# Nanobody variants against truncated hemoglobin YjbI

Target, truncated hemoglobin YjbI from Breoghania: MTTLYLRLGGRENIERFTYVIFDLMRHDDILAEELDRIDHPWVIDRLNSLLVFIFGGSPFYEGASIRSDFRALLASDHHYNRFACHFQTALQANAIDATLRREAQAVIELVRDYVLERQLA

Starting binder, a 119-residue nanobody (VHH): QWQLVESGGGLVQAGGSLRLSCTASGFTSRILYMGWYRQTAGNEREWVAFIFEDGYTFYADSVKGRFTISRDNAKNTVYLQMNSLKPEDTAVYYCATFAEDSSRYRTYWGQGTPVTVSS

The predicted pose of the binder on its target:
């Protein structure tokens, strides 16, 4: 069966998503404040690694840890809500059909508590 | 230095068409994508359409099927063909490029091109 990663267009398209999401976040009043204090190439690479992992493109997250890497940017439900909103906007903007968009968005919500370090196993 | 030169705006009746263009020059860093935002009075700029170097395109849901973005790589120019225009499309349209500069990613903006769609 085909992973969400491949259905979303694989490595090259996930990289494009990453840049679009970053651009949207840079224009978000809440997230832009945090991004001003973070190295941009680094956080773009972290976002790309996160998306590749959670959509099934890699069996591992390529980084220190998801929480460690995203602590400064995704510090609260408020920050996560803004991220999830921009992720949805990026999917809508990229010829992704509504069913696939809902599946991908559901994955973003499933990982919320893990990213925010709540109820970790 | 760098420059984004926009053209093609104006007044058109609902159901009509316009074609916007934007030429980028003087950028020393790689341009990742180019395209358009738009803004109505009292609102934030909203994402409209973008095209990557390799021709891959992104569109806002509100314009899909009506707007087409394309690129002439030889002229470093992007075009936005806007068909079946609605009064809701009335806005100032900003050419935008997304590029890296000194370890930071930035959006560079044109001056904006007004588009008015009368009912």
């Amino acid at each position: 069966m085909t992973t969400l990663y491949l259905r979303l267009g694989g490595r090259e398209n996930i990289e494009r998503f990453t840049y679009v999401i970053f651009d949207l976040m840079r224009h978000d009043d809440i997230l832009a404040e945090e991004l001003d204090r973070i190295d941009h190439p680094w956080v773009i690479d972290r976002l790309n690694s996160l998306l590749v992992f959670i959509f099934g493109g890699s069996p591992f997250y390529e980084g220190a840890s998801i929480r460690s890497d995203f602590r400064a940017l995704l510090a609260s439900d408020h920050h996560y809500n803004r991220f999830a909103c921009h992720f949805q906007t990026a999917l809508q903007a990229n010829a992704i059909d509504a069913t696939l968009r809902r599946e991908a968005q559901a994955v973003i919500e499933l990982v919320r508590d893990y990213v925010l370090e709540r109820q970790l196993a | 230095q760098w420059q984004l030169v926009e053209s093609g705006g104006g007044l058109v009746q609902a159901g009509g068409s316009l074609r916007l263009s934007c030429t980028a020059s003087g950028f020393t860093s790689r341009i990742l994508y180019m395209g358009w935002y738009r803004q109505t009075a009292g609102n934030e700029r909203e994402w409209v359409a973008f095209i990557f170097e390799d021709g891959y395109t992104f569109y806002a849901d509100s314009v899909k099927g009506r707007f087409t973005i394309s690129r002439d790589n030889a002229k470093n120019t992007v075009y936005l063909q806007m068909n079946s225009l609605k009064p809701e499309d009335t806005a100032v349209y900003y050419c935008a490029t997304f590029a890296e500069d000194s370890s930071r990613y930035r959006t560079y903006w044109g001056q904006g091109t007004p588009v008015t769609v009368s009912s």

The site considered here was a mostly helical surface of the target. It combined aromatic and nonpolar residues (Phe17, Tyr19, Val20, Phe22) with charged ones (Arg16, Asp23, Arg26), and took in the stretches from Leu35 to Ile44 and from Thr89 to Ala95.

All structures and binding effects described here were predicted by computation, and none was measured. Each variant made one replacement in the parent sequence, meaning the best design up to that point. Residues are numbered sequentially along each chain, without an antibody numbering scheme.

## 1. Phe58 to Leu

Changing the binder's Phe58 to Leu, in CDR2, gave a variant that was inferior by the score. Neither it nor the starting design could be placed reliably on the target, so no contact explained the difference.

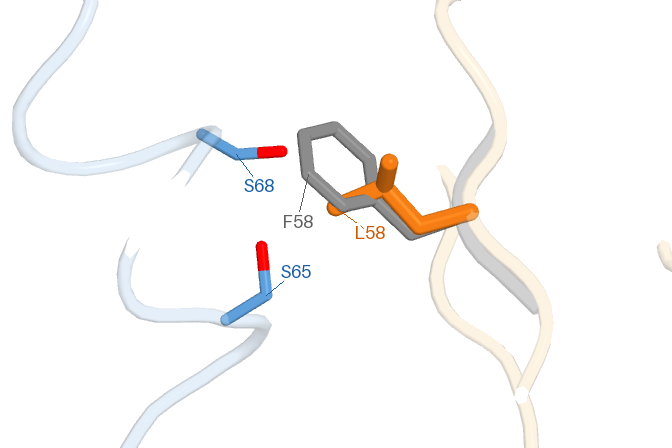
Phe58 to Leu, with the old binder laid onto the new pose, the old side chain in gray, the new one in orange and target Ser65 and Ser68 in blue. Here and below, any dashes link polar atoms that lie close in one sampled model; the text counts only contacts that most of the models share.

## 2. Tyr105 to Ile

Tyr105 to Ile, in CDR3, was also inferior to the starting design. A large aromatic side chain became a smaller, branched one, but with both poses uncertain, its effect on the interface was unknown.

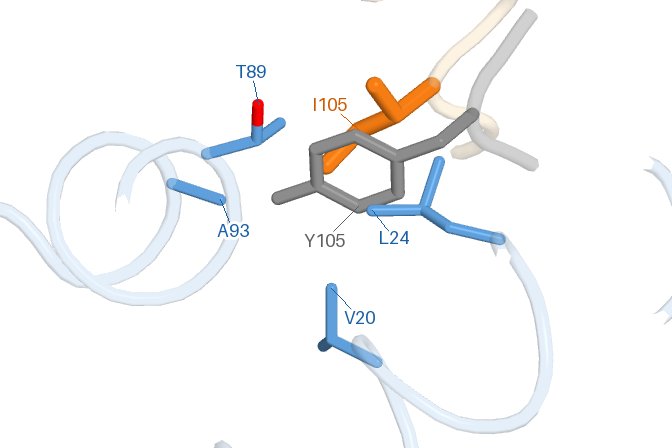
Tyr105 to Ile near target Val20, Leu24, Thr89 and Ala93, with the old binder laid onto the new pose.

## 3. Asp54 to Glu

By the score, Asp54 to Glu in CDR2 was inferior to the parent sequence. The replacement kept the negative charge and lengthened the side chain by one carbon. No dependable pose emerged to account for the result.

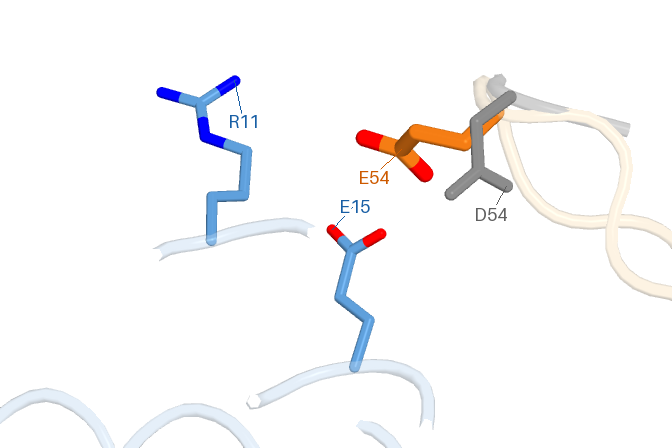
Asp54 to Glu near target Arg11 and Glu15, with the old binder overlaid on the new pose.

## 4. Tyr56 to Arg

The CDR2 replacement Tyr56 to Arg proved inferior by the score. It exchanged an aromatic ring for a flexible, positively charged side chain, and the binder's position on the target stayed unresolved.

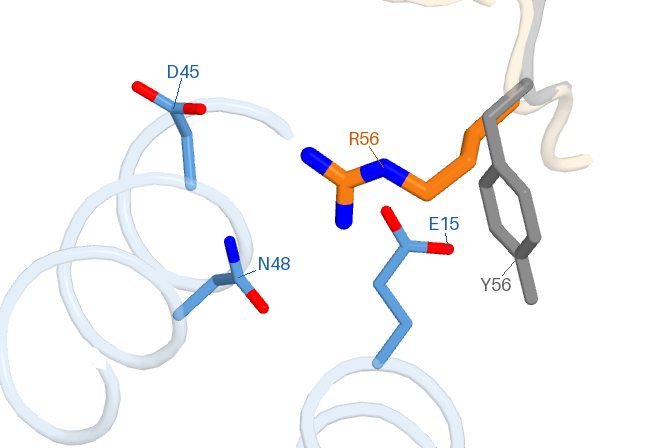
Tyr56 to Arg near target Glu15, Asp45 and Asn48, with the old binder overlaid on the new pose.

## 5. Asp54 to Arg

Asp54 to Arg reversed the charge at this CDR2 position and was inferior by the score, again without a reliable pose. Neither longer side chain had matched aspartate, whatever its charge. The starting design remained the parent sequence.

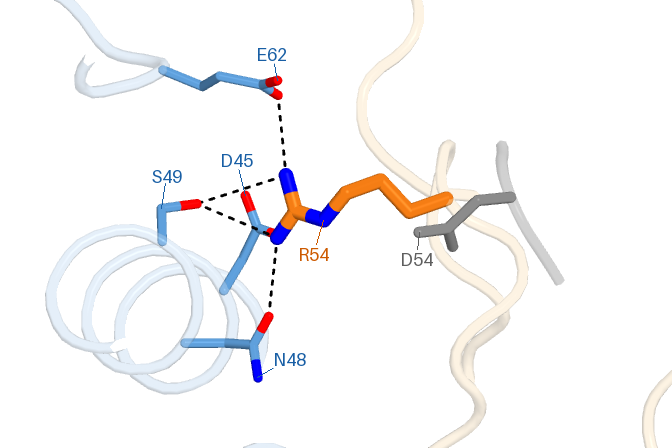
Asp54 to Arg near target Asp45, Asn48, Ser49 and Glu62, with the old binder laid onto the new pose.

## 6. Ser103 to Arg

Ser103 to Arg, in CDR3, was far superior by the score and became the parent sequence. The binder now had a well-defined pose, in which Arg103 formed a salt bridge with target Asp39 and lay against target Pro41. Arginine probably supplied an anchor that serine was too short, and lacked the charge, to provide.

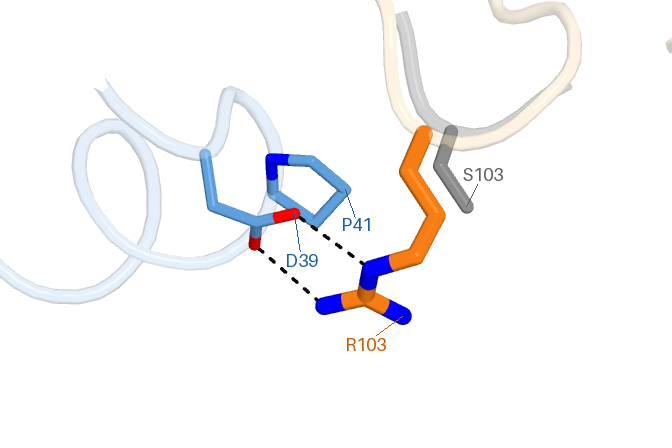
Ser103 to Arg, with target Asp39 and Pro41.

## 7. Arg103 to Thr

Changing the new Arg103 to Thr was far inferior by the score. The pose that had shown contacts with target Asp39 and Pro41 gave way to an uncertain one. Threonine is short and uncharged like serine, which supported the idea that this position needed reach and positive charge. Arg103 was kept.

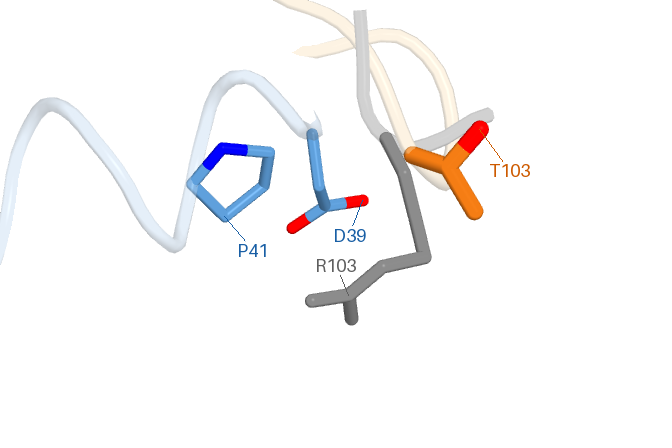
Arg103 to Thr, with target Asp39 and Pro41.

## 8. Leu32 to Ile

In CDR1, Leu32 to Ile was far superior by the score and was carried forward. Both isomers rested against target Tyr19, and the contacts changed elsewhere. Binder Phe58 gained contact with target Phe17, binder Thr107 switched its hydrogen bond from target Asp23 to Arg26, and binder Thr107 and Trp109 left target His27. Isoleucine branches next to the backbone, at the beta carbon, which may have altered the loop and the seating of the binder.

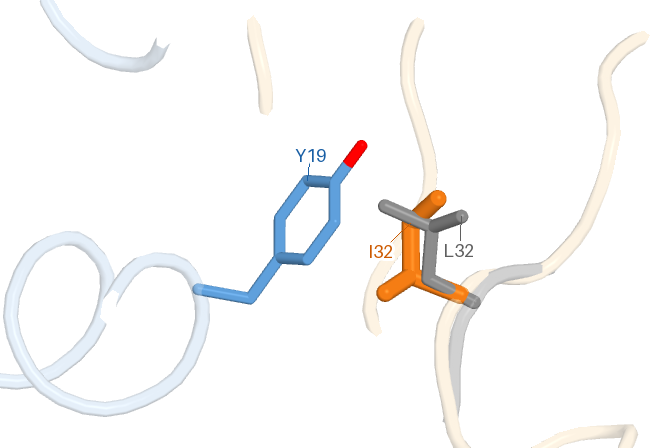
Leu32 to Ile, with target Tyr19.

## 9. Arg103 to Lys

Arg103 to Lys preserved the positive charge in CDR3 but was inferior by the score, so arginine stayed. Lysine still touched target Pro41 but made no salt bridge with target Asp39, and binder Arg104 lost its own salt bridge with target Asp36. Charge alone seemed insufficient, perhaps because arginine's longer reach and broad guanidinium group paired better with the carboxylate.

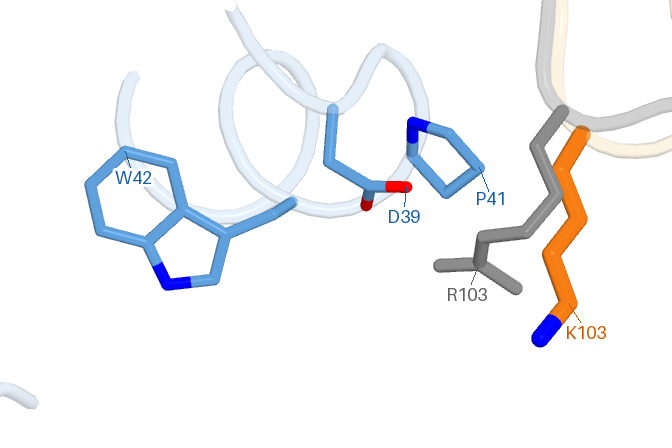
Arg103 to Lys, with target Asp39, Pro41 and Trp42.

## 10. Phe98 to Ser

The variant with Phe98 to Ser, in CDR3, was far inferior by the score and was dropped. The ring had covered target Tyr19, Phe22 and Asp23, whereas serine made only a hydrogen bond to target Arg26. The backbone of binder Tyr105 lost its bond to that same arginine.

Binder Lys64 gained contact with target Ala93, and binder Arg103 added packing against target Asp39 and a backbone hydrogen bond with target His40. These gains apparently could not replace the aromatic packing.

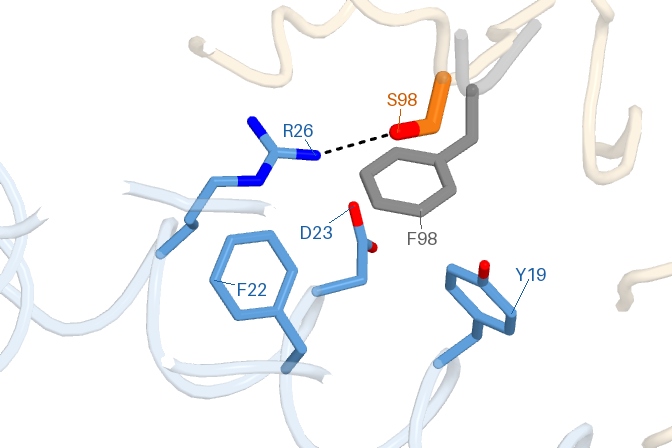
Phe98 to Ser, with target Tyr19, Phe22, Asp23 and Arg26.

## 11. Tyr56 to Val

By the score, Tyr56 to Val in CDR2 was far superior, and it joined Ile32 and Arg103 in the parent sequence. Tyrosine had contacted target Arg16 and Asn94, with a hydrogen bond to the latter. Valine kept only the Arg16 contact, so the contacts did not explain the gain. A compact, beta-branched residue may have suited the local backbone better.

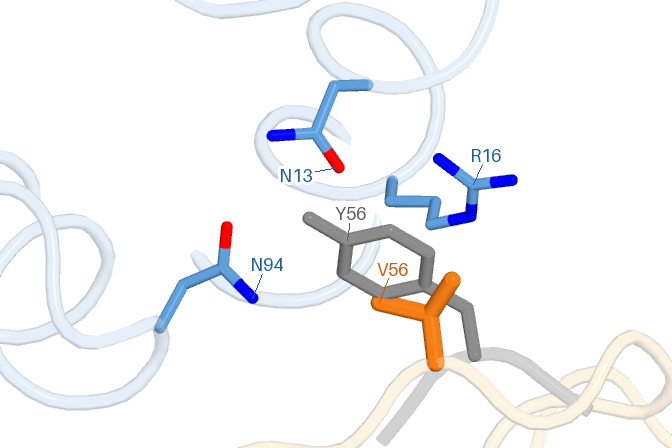
Tyr56 to Val, with target Asn13, Arg16 and Asn94.

## 12. Phe58 to Leu

Phe58 to Leu, this time in the current parent sequence, was again inferior by the score and was not kept. Phenylalanine had spanned target Arg16, Phe17, Val20, Ala93 and Asn94, while leucine reached only the last two. Binder Tyr33 also lost its packing against target Tyr19 and Val20, and binder Thr57 its backbone hydrogen bond to target Asn94. Leucine was probably too small to bridge the two helical segments.

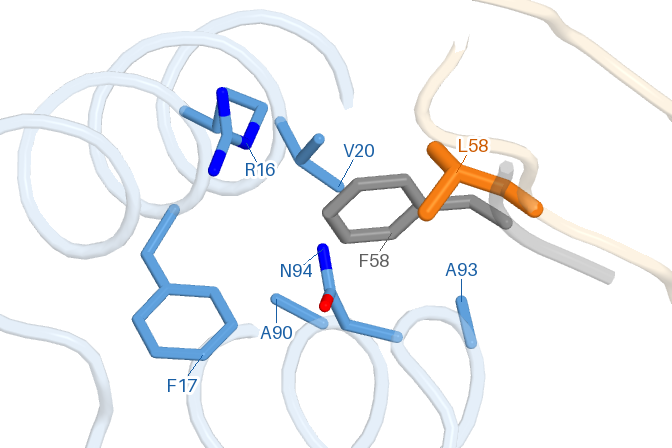
Phe58 to Leu, with target Arg16, Phe17, Val20, Ala90, Ala93 and Asn94.

## 13. Ile32 to Val

Ile32 to Val, in CDR1, was about level with the parent sequence by the score, and Ile32 was retained. Both residues touched target Tyr19. Since both are beta-branched and leucine is not, the shape near the backbone seemed to matter more here than size.

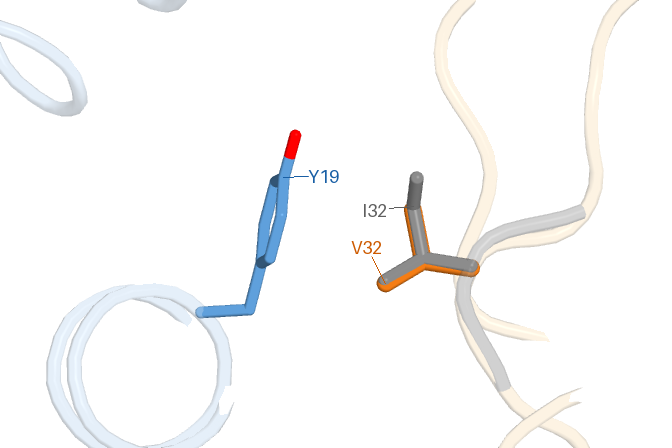
Ile32 to Val, with target Tyr19.

## 14. Tyr33 to Leu

At the next CDR1 position, Tyr33 to Leu was far inferior by the score. Tyrosine had lain across target Tyr19, Val20 and Asp23 and hydrogen-bonded to Asp23, whereas leucine only grazed Val20. Binder Tyr37 picked up a hydrogen bond to target Asp23, apparently without compensating. Tyr33 stayed, its ring and hydroxyl probably suiting this partly nonpolar, partly acidic patch.

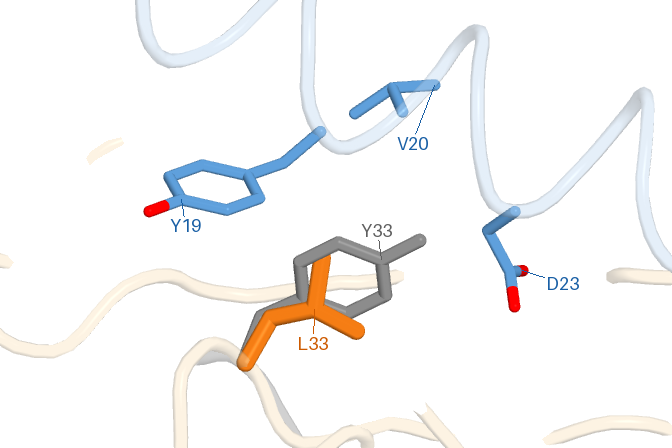
Tyr33 to Leu, with target Tyr19, Val20 and Asp23.

## 15. Phe58 to Trp

Phe58 to Trp, in CDR2, was far inferior by the score and was set aside. Tryptophan touched the same target residues as phenylalanine, but nearby hydrogen bonds were lost: from the backbones of binder Thr57 and Tyr59 to target Asn94 and Ala93, respectively, and from binder Asp61 to target Gln92. Binder Thr107 gained one to target Asp23. The larger ring may have pushed its own strand away from the target, leaving phenylalanine the best fit of the three residues tried.

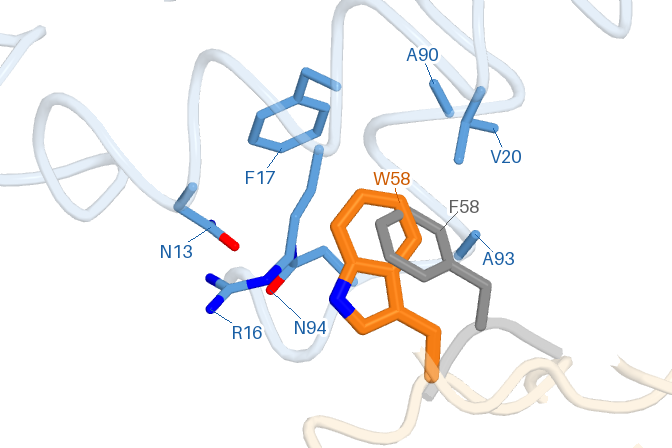
Phe58 to Trp, with target Asn13, Arg16, Phe17, Val20, Ala90, Ala93 and Asn94.

## 16. Tyr105 to Asn

By the score, Tyr105 to Asn in CDR3 was far inferior, and tyrosine was kept. Its ring had nestled among target Tyr19, Phe22, His40, Pro41 and Ile44, while asparagine packed only against Phe22. Binder Arg103 also lost contact with target Pro41. The backbone hydrogen bond from position 105 to target His40 survived, pointing to lost side-chain packing as the likely cause.

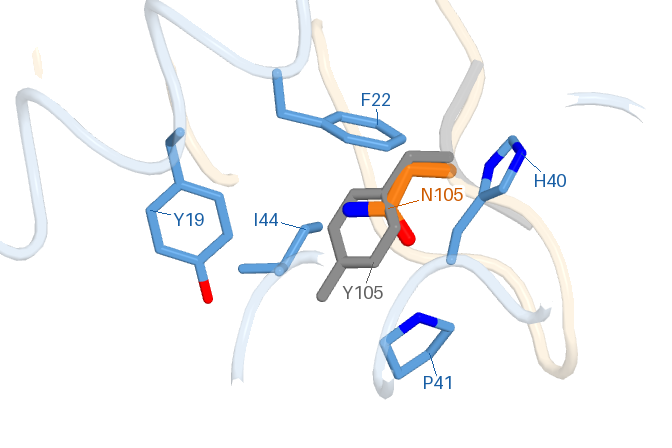
Tyr105 to Asn, with target Tyr19, Phe22, His40, Pro41 and Ile44.

## 17. Phe52 to Tyr

The CDR2 replacement Phe52 to Tyr was far inferior by the score, leaving the parent sequence unchanged. Phenylalanine had sat against target Arg16, Tyr19 and Val20, but the variant could not be placed reliably. The added hydroxyl may have lacked room or a polar partner, though there was no dependable pose to confirm this.

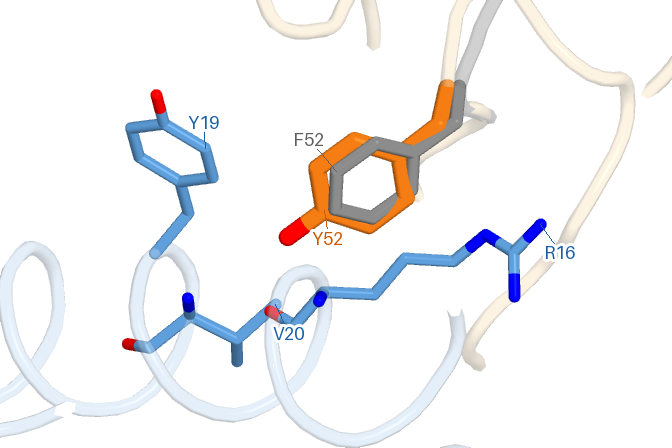
Phe52 to Tyr near target Arg16, Tyr19 and Val20, with the variant laid onto the earlier design's pose.

## The best design and what the predictions favored

The best design was variant 11, which carried Leu32 to Ile, Tyr56 to Val and Ser103 to Arg. It was far superior to the starting design by the score, and its interface was predicted with confidence.

Final sequence: QWQLVESGGGLVQAGGSLRLSCTASGFTSRIIYMGWYRQTAGNEREWVAFIFEDGVTFYADSVKGRFTISRDNAKNTVYLQMNSLKPEDTAVYYCATFAEDSRRYRTYWGQGTPVTVSS

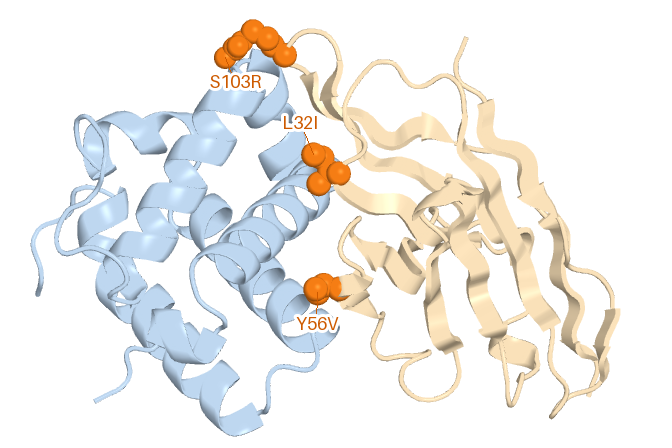
The whole final complex, with the target in pale blue, the binder in pale orange and the side chains that differ from the start as orange spheres.

The predictions favored aromatic side chains from all three CDRs around the target helix bearing Tyr19, Val20 and Phe22. These were phenylalanine at binder positions 52, 58 and 98 and tyrosine at 33 and 105, with Tyr33 also hydrogen-bonding to target Asp23. Beside these rings, compact beta-branched residues did best: isoleucine or valine at 32, and valine at 56.

Around this core, the predictions favored complementary charges, most clearly arginine at binder position 103 facing target Asp39. The final model also paired binder Arg104 with target Asp36 and binder Asp54 with target Arg16, and hydrogen-bonded binder Thr57, Tyr59 and Asp61 to the target segment from Gln92 to Asn94. None of these five binder residues was replaced in a design with a reliable pose, so their importance was less certain.

The predictions argued against short, uncharged residues or lysine at binder position 103, leucine at 32, and the smaller, nonaromatic residues tried at 33, 58, 98 and 105. They also disfavored enlarging rings that already fitted, as with tyrosine at 52 and tryptophan at 58.